Client: The target is bacterial 2,3,4,5-tetrahydropyridine-2,6-dicarboxylate N-acetyltransferase.

Target sequence: MIHKFKGHFPNVHSSSYIAPGAQLIGNIELKEDTSVWFNAVLRGDNEKITIGKGSNIQDGAIVHVDPGFPIKVGENVTVGHNVVLHGCTVEDGALIGMGATILNGAVIGEGSLIAAGALVPEGKIIEPGVLVAGVPAKVIRKLTPENIEQAKEGASQYIKNGALYKKENISVIEKAFK

Starting minibinder: SSEEEEEEEAAIFEMFDTQEEQIDEIYGDEEDGGSSRYRRMKRLIAEFRRSVREEGFDADKAINAAIKIMTM

The two are predicted to dock like this:
């Protein structure tokens, strides 16, 4: 479902894919080749949510903001299943592992990998090109250029997946009943 | 140092264990035995664990396998 809130209607690029069960509310911008998967929730009721070109928001992910804490997801970012993004910045090419939580004011540097289930505390700045893991998240090691490129190739695969699901007419049916 | 390498290896193994737990929570259906995507993810994890037993630990291979699973 896509919902207007306080004068803001989600701005969805025509190339984007939005799966059934996804909920988009308010001040949201989805750039080219983005995808939002089953039962994900993007709630832009306090600040803007921006999802950059080629990025994917996977099944059950929760994307929410607080006053003073907008969300900016860069280009070619993968946001894994059941991730919580709350008022944070995720720079280009990063990969957020399934079930991770990223809190207000945190910044995930370009190409960094947040391991599954990790918790990145409020205001934490993760440098570019590192693997972080744990609760609270700590830097484990630097990633190789190959690791970073493979994550970007994974994001590219999700662009293709979104286009395929759209072509197969697996879409939000609720719009047809307005 | 050798201690730092052991800590890194342990952290990466823990990452895999946590990833498997998340996969089981997201995709695991006790009644159906899981989806084909779930079975493929579990197979990749098993293949990596077998590789470690047979060839030894390699941090780059571990991270690449995790990335592949996360983007599947």
């Amino acid at each position: 479902m896509i919902h207007k809130f306080k004068g803001h209607f989600p701005n969805v690029h025509s190339s984007s894919y939005i799966a059934p069960g996804a909920q988009l509310i308010g001040n949201i911008e989805l750039k080219e080749d983005t995808s939002v998967w089953f039962n994900a929730v993007l709630r832009g009721d306090n600040e803007k949510i921006t999802i950059g070109k080629g990025s994917n928001i996977q099944d059950g992910a929760i994307v929410h903001v607080d006053p003073g804490f907008p969300i900016k997801v860069g280009e070619n970012v993968t946001v894994g299943h059941n991730v919580v993004l709350h008022g944070c910045t995720v720079e280009d090419g990063a990969l957020i592992g399934m079930g991770a939580t990223i809190l207000n004011g945190a910044v995930i540097g370009e190409g960094s990998l947040i391991a599954a289930g990790a918790l990145v505390p409020e205001g934490k700045i993760i440098e570019p090109g590192v693997l972080v893991a744990g609760v609270p998240a700590k830097v484990i090691r630097k990633l190789t250029p190959e690791n970073i490129e493979q994550a970007k190739e994974g994001a590219s695969q999700y662009i293709k997946n979104g286009a395929l699901y759209k072509k197969e007419n697996i879409s939000v049916i609720e719009k047809a009943f307005k | 140092s050798s201690e730092e390498e052991e800590e890194e290896e342990a952290a990466i193994f823990e990452m895999f264990d946590t990833q498997e737990e998340q996969i089981d929570e997201i995709y695991g259906d006790e009644e159906d035995g899981g989806s084909s995507r779930y079975r493929r993810m579990k197979r990749l994890i098993a293949e990596f664990r077998r590789s470690v037993r047979e060839e030894g630990f390699d941090a780059d291979k571990a991270i690449n396998a995790a990335i592949k699973i996360m983007t599947m």

Consultant: All structures and binding effects discussed here are computed predictions, not measurements.

Client: True or false: p.Met15Trp with p.Thr71Met makes the minibinder a weaker binder.

Consultant: True, predicted binding weakens, so the start remains the running best. In helix 1, Trp15 keeps methionine's contacts with target Ala115 and Leu131 and adds Leu113 and Ala116. In helix 3, Met71 adds target Thr78 to Leu95 and Gly154. However, binder Ile26 loses target Met98, so the extra bulk may disturb the fit elsewhere.

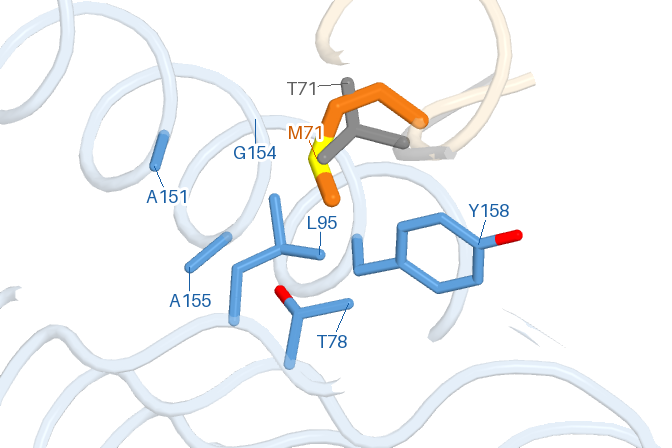
Binder p.Thr71Met, old side chain gray and new orange, with target residues including Thr78, Leu95 and Gly154 in blue. The close-ups each come from a single predicted structure, whose polar contacts are dashed; the description keeps to bonds found in a majority of the models.

Client: Does the binder attach better after p.Val52Ala and p.Ile63Thr?

Consultant: Yes, it is predicted to, and this variant becomes the running best. Position 52, in helix 2, has no stable target contact either way. In helix 3, Ile63 lies against target Leu131, Arg141, Leu143 and Asn147, whereas Thr63 hydrogen-bonds to Arg141, which may prefer a polar neighbor. Binder Ile12 and Met15 also gain target Ile140 and Ala133, respectively.

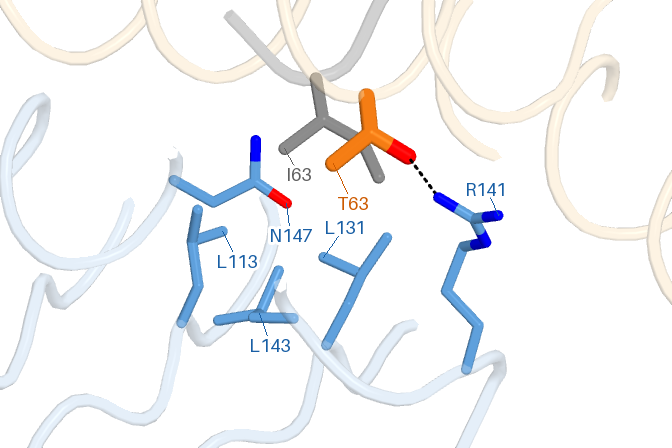
Binder p.Ile63Thr near target Leu131, Arg141, Leu143 and Asn147.

Client: Statement: p.Gln19Val with p.Tyr27Ser would impair recognition. True?

Consultant: True, modelled recognition suffers greatly, and neither is kept. In helix 1, position 19 trades target Ala116 for Met98, while Ser27 loses tyrosine's hydrogen bond to target His81, probably being too short to reach. Binder Met15 also separates from target Leu131 and Ala133.

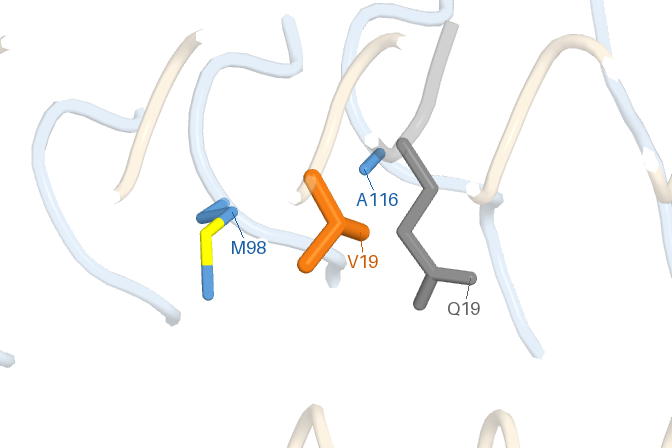
Binder p.Gln19Val beside target Met98 and Ala116.

Client: True or false: p.Tyr27Phe with p.Thr71Arg weakens binding.

Consultant: False, predicted binding strengthens, and both join the running best. Phe27 replaces the hydrogen bond with packing against target His81 and Met98, suggesting the hydroxyl is dispensable. Arg71 keeps threonine's contact with target Gly154, and its long, positive side chain adds a salt bridge to Glu153 and a hydrogen bond to the Gln150 backbone. Binder Met41 also reaches target Met98, and binder Met72's backbone hydrogen-bonds to target Tyr158.

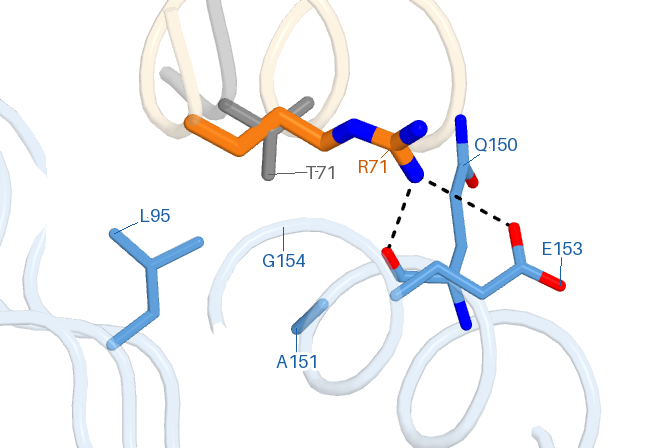
Binder p.Thr71Arg near target Gln150, Glu153 and Gly154.

Client: Could you say whether attachment improves after p.Ile12Trp and p.Met72Thr?

Consultant: No, it is expected to be far poorer, so both are dropped. Beforehand, Ile12 in helix 1 rests on target Ile140, and the binder's terminal Met72 bonds to target Tyr158. The variant cannot be placed reliably, so contacts offer no explanation, although crowding by tryptophan is conceivable.

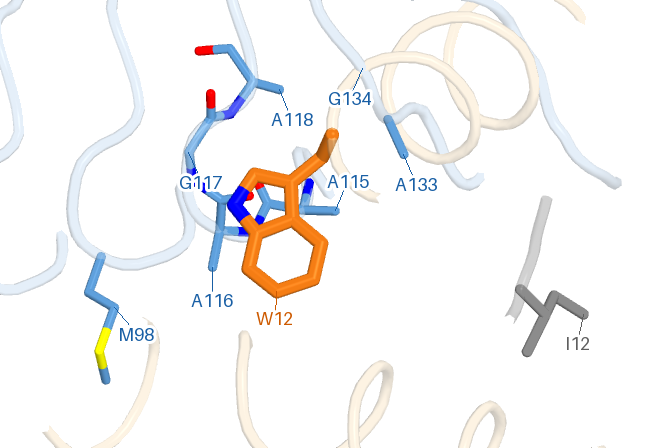
Binder p.Ile12Trp, overlaid on the earlier design's pose, near target Ala116, Ala133 and Gly134.

Client: Statement: p.Gln19Leu with p.Gln22Val would impair recognition. True?

Consultant: Not true; predicted recognition improves, making this the running best. In helix 1, Leu19 keeps target Ala116 and adds Met98, while Val22 keeps target Met98 but gives up Ala116 and Gly117. Binder Phe27 loses its Met98 contact. Nonpolar side chains plausibly suit this hydrophobic patch better than glutamines, though neither substitution can be credited alone.

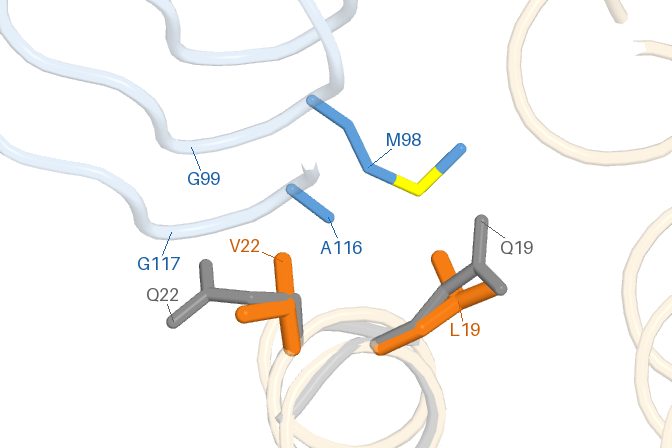
Binder p.Gln19Leu and p.Gln22Val beside target Met98, Ala116 and Gly117.

Client: True or false: p.Phe27Thr with p.Met72Asn gives a weaker binder.

Consultant: True, computed binding is weaker, and the running best stands. Asn72 keeps the backbone hydrogen bond to target Tyr158 and adds one to His81. But Thr27 loses the ring's contact with that histidine, and binder Ile26 loses target His81 and Asn82. Like serine, threonine seems too small at position 27.

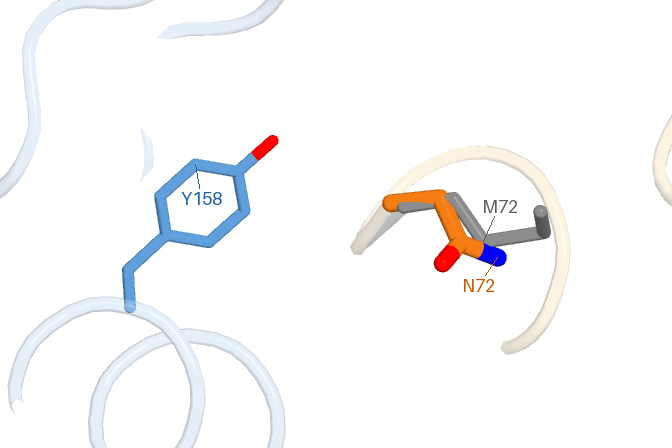
Binder p.Met72Asn beside target Tyr158.

Client: After p.Met15Gln and p.Arg37Met, does the binder attach better than before?

Consultant: No, predicted attachment is much worse, and neither is retained. In the running best, Met15 sits against target Ala115, Leu131 and Ala133, while Arg37 in helix 2 only grazes target Asp59, His81 and Tyr158. No trustworthy arrangement emerges for the variant, so blaming a polar amide in a nonpolar patch remains an inference.

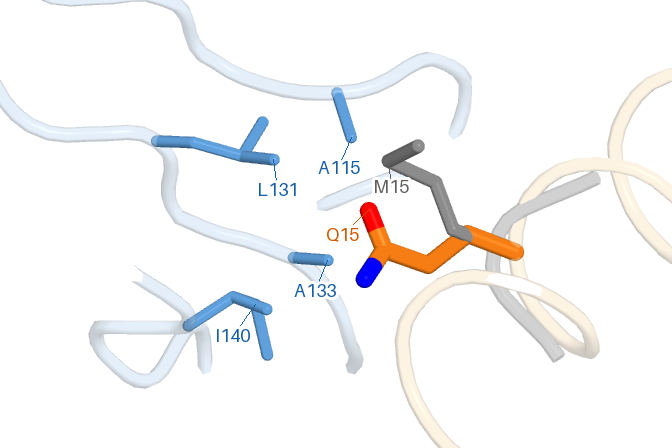
Binder p.Met15Gln, overlaid on the earlier design's pose, near target Ala115, Leu131 and Ala133.

Client: Statement: p.Glu8Arg with p.Ala59Lys would impair recognition. True?

Consultant: Not true; modelled recognition stays steady, and the running best is unchanged. In helix 1, Arg8 loses glutamate's salt bridge to target Arg141. In helix 3, Lys59 lies against that arginine and hydrogen-bonds to it through the binder backbone, where alanine hardly makes contact. The loss and gain may cancel.

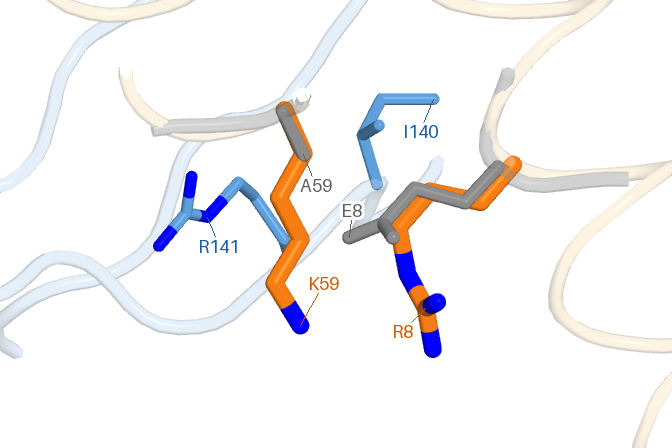
Binder p.Glu8Arg and p.Ala59Lys near target Ile140 and Arg141.

Client: True or false: p.Glu9Gln with p.Asp29Ser weakens binding.

Consultant: False; predicted binding barely shifts, and neither is adopted. Position 9 in helix 1 and position 29 in a loop make no lasting target contact before or after, which probably explains why removing their charges matters little.

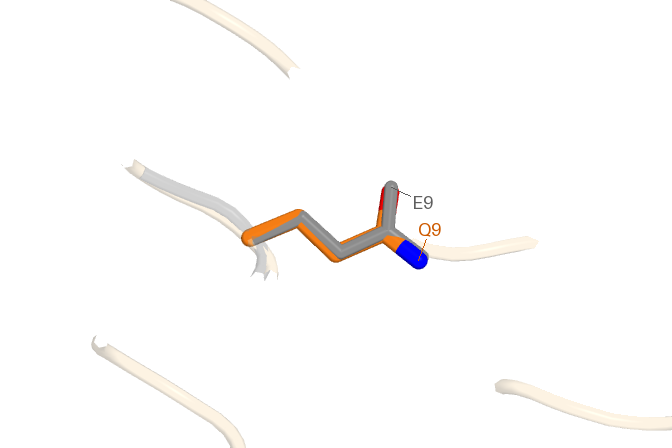
Binder p.Glu9Gln, with no target residue close enough to draw.

Client: Is attachment better after p.Asp32Asn and p.Arg37Leu?

Consultant: No, it is predicted to be about as before, so the running best stays. Loop position 32 has no steady partner on the target either way, and Leu37 loses only arginine's glancing contacts. That tolerance points toward p.Met15Gln as the cause of the earlier large loss, without isolating it.

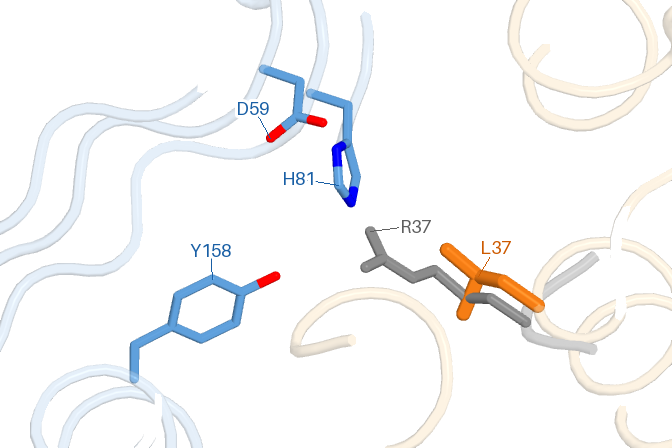
Binder p.Arg37Leu near target Asp59, His81 and Tyr158.

Client: Statement: p.Thr63Ser with p.Met70Tyr would impair recognition. True?

Consultant: True, computed recognition is impaired, and both are set aside. Ser63 preserves the hydrogen bond to target Arg141. In helix 3, Tyr70 keeps methionine's contacts with target Gly97, Leu113, Ala115 and Ala116, adding Leu95 and a hydrogen bond to the Ala116 backbone. Yet binder Leu19 and Ile23 lose target Met98, so the ring may fit at helix 1's expense.

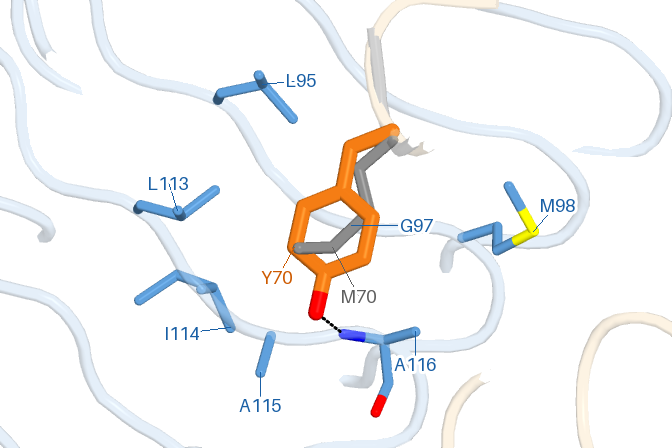
Binder p.Met70Tyr among target Leu95, Gly97, Leu113, Ala115 and Ala116.

Client: True or false: p.Val22Thr with p.Ile23Val makes binding weaker.

Consultant: False; expected binding hardly moves, and neither is carried forward. Both helix 1 positions still touch target Met98, and Thr22 adds target Ala116. Binder Phe27 gains contact with Met98 as binder Leu19 loses it, so these modest substitutions apparently keep the patch covered.

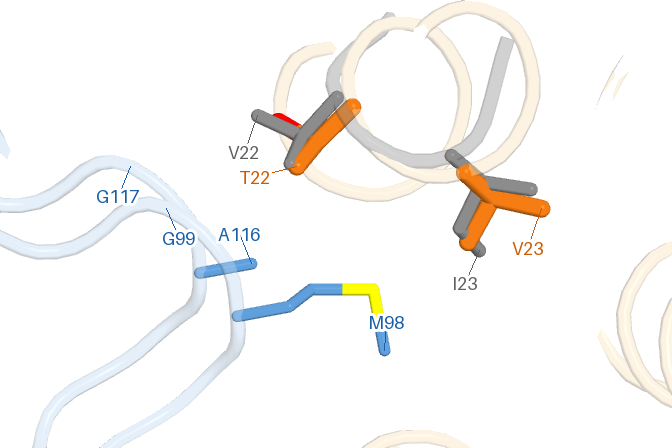
Binder p.Val22Thr and p.Ile23Val beside target Met98 and Ala116.

Client: Could you say whether the binder attaches better with p.Ile23Asp and p.Asn64Leu?

Consultant: No, it is predicted to attach far less well, and the running best holds. A charge replaces the isoleucine against target Met98, and in helix 3 leucine cannot supply asparagine's hydrogen bond to target Asn147. Either could be costly, but the variant's placement is too uncertain to tell.

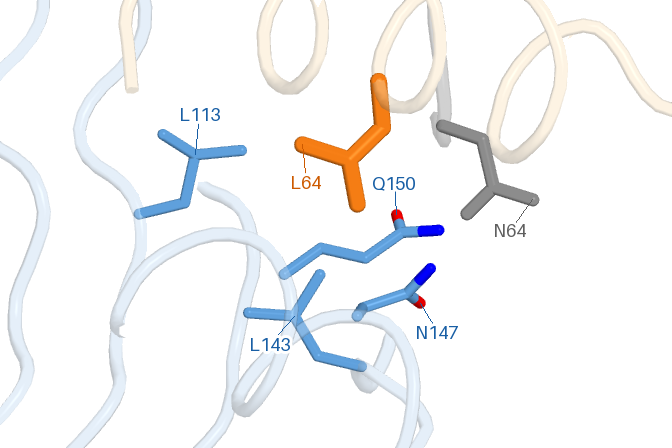
Binder p.Asn64Leu, overlaid on the earlier design's pose, near target Leu143, Asn147 and Gln150.

Client: Statement: p.Ile69Leu with p.Met70Phe would impair recognition. True?

Consultant: True, predicted recognition declines, and neither is kept. Position 69 in helix 3 only brushes target Met98 in either form. Phe70 keeps target Ala115 and gains Leu95, but loses Gly97, Leu113 and Ala116. Together with the tyrosine variant, this suggests flexible methionine fits here better than a rigid ring.

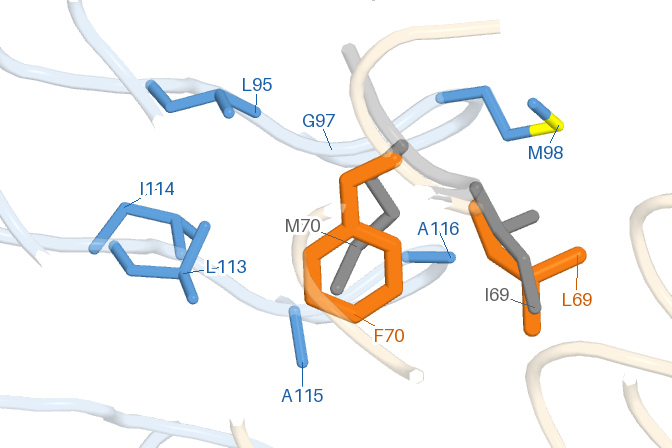
Binder p.Ile69Leu and p.Met70Phe near target Leu95, Met98, Leu113 and Ala115.

Client: Which design is best overall?

Consultant: The one combining p.Gln19Leu, p.Gln22Val, p.Tyr27Phe, p.Val52Ala, p.Ile63Thr and p.Thr71Arg, which is predicted to bind far better than the start.

Its sequence: SSEEEEEEEAAIFEMFDTLEEVIDEIFGDEEDGGSSRYRRMKRLIAEFRRSAREEGFDADKATNAAIKIMRM

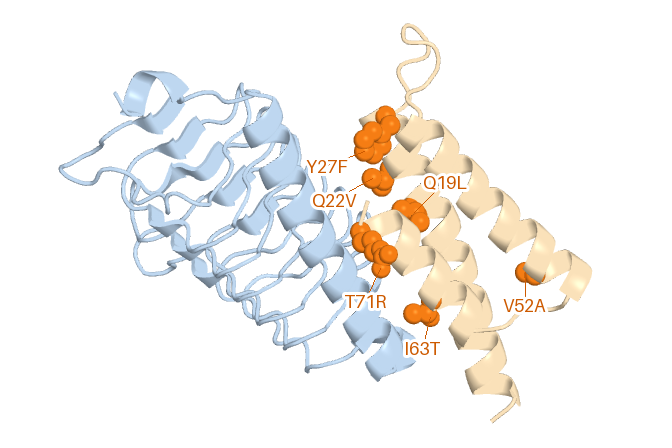
The final complex, target pale blue and binder pale orange, with side chains that differ from the start as orange spheres.

Client: What does this target want from a binder?

Consultant: The predictions favor a nonpolar center. Binder Leu19, Val22, Ile23, Ile26 and Met41 surround target Met98, and an aromatic ring at binder position 27 meets target His81. Flexible methionines suit binder positions 15 and 70, against the target surface around Leu113, Ala115 and Leu131.

Around that center they favor polar partners: binder Glu8, Asp60 and Thr63 for target Arg141, binder Asn64 for target Asn147, and binder Arg71 for target Glu153, with binder Ile67 packed against target Leu113 and Ala151.

They disfavor variants with tryptophan at binder position 12 or 15, glutamine at 15, aspartate at 23, a small polar residue at 27, leucine at 64 or a ring at 70. Because the substitutions come in pairs, each single-position preference remains an inference.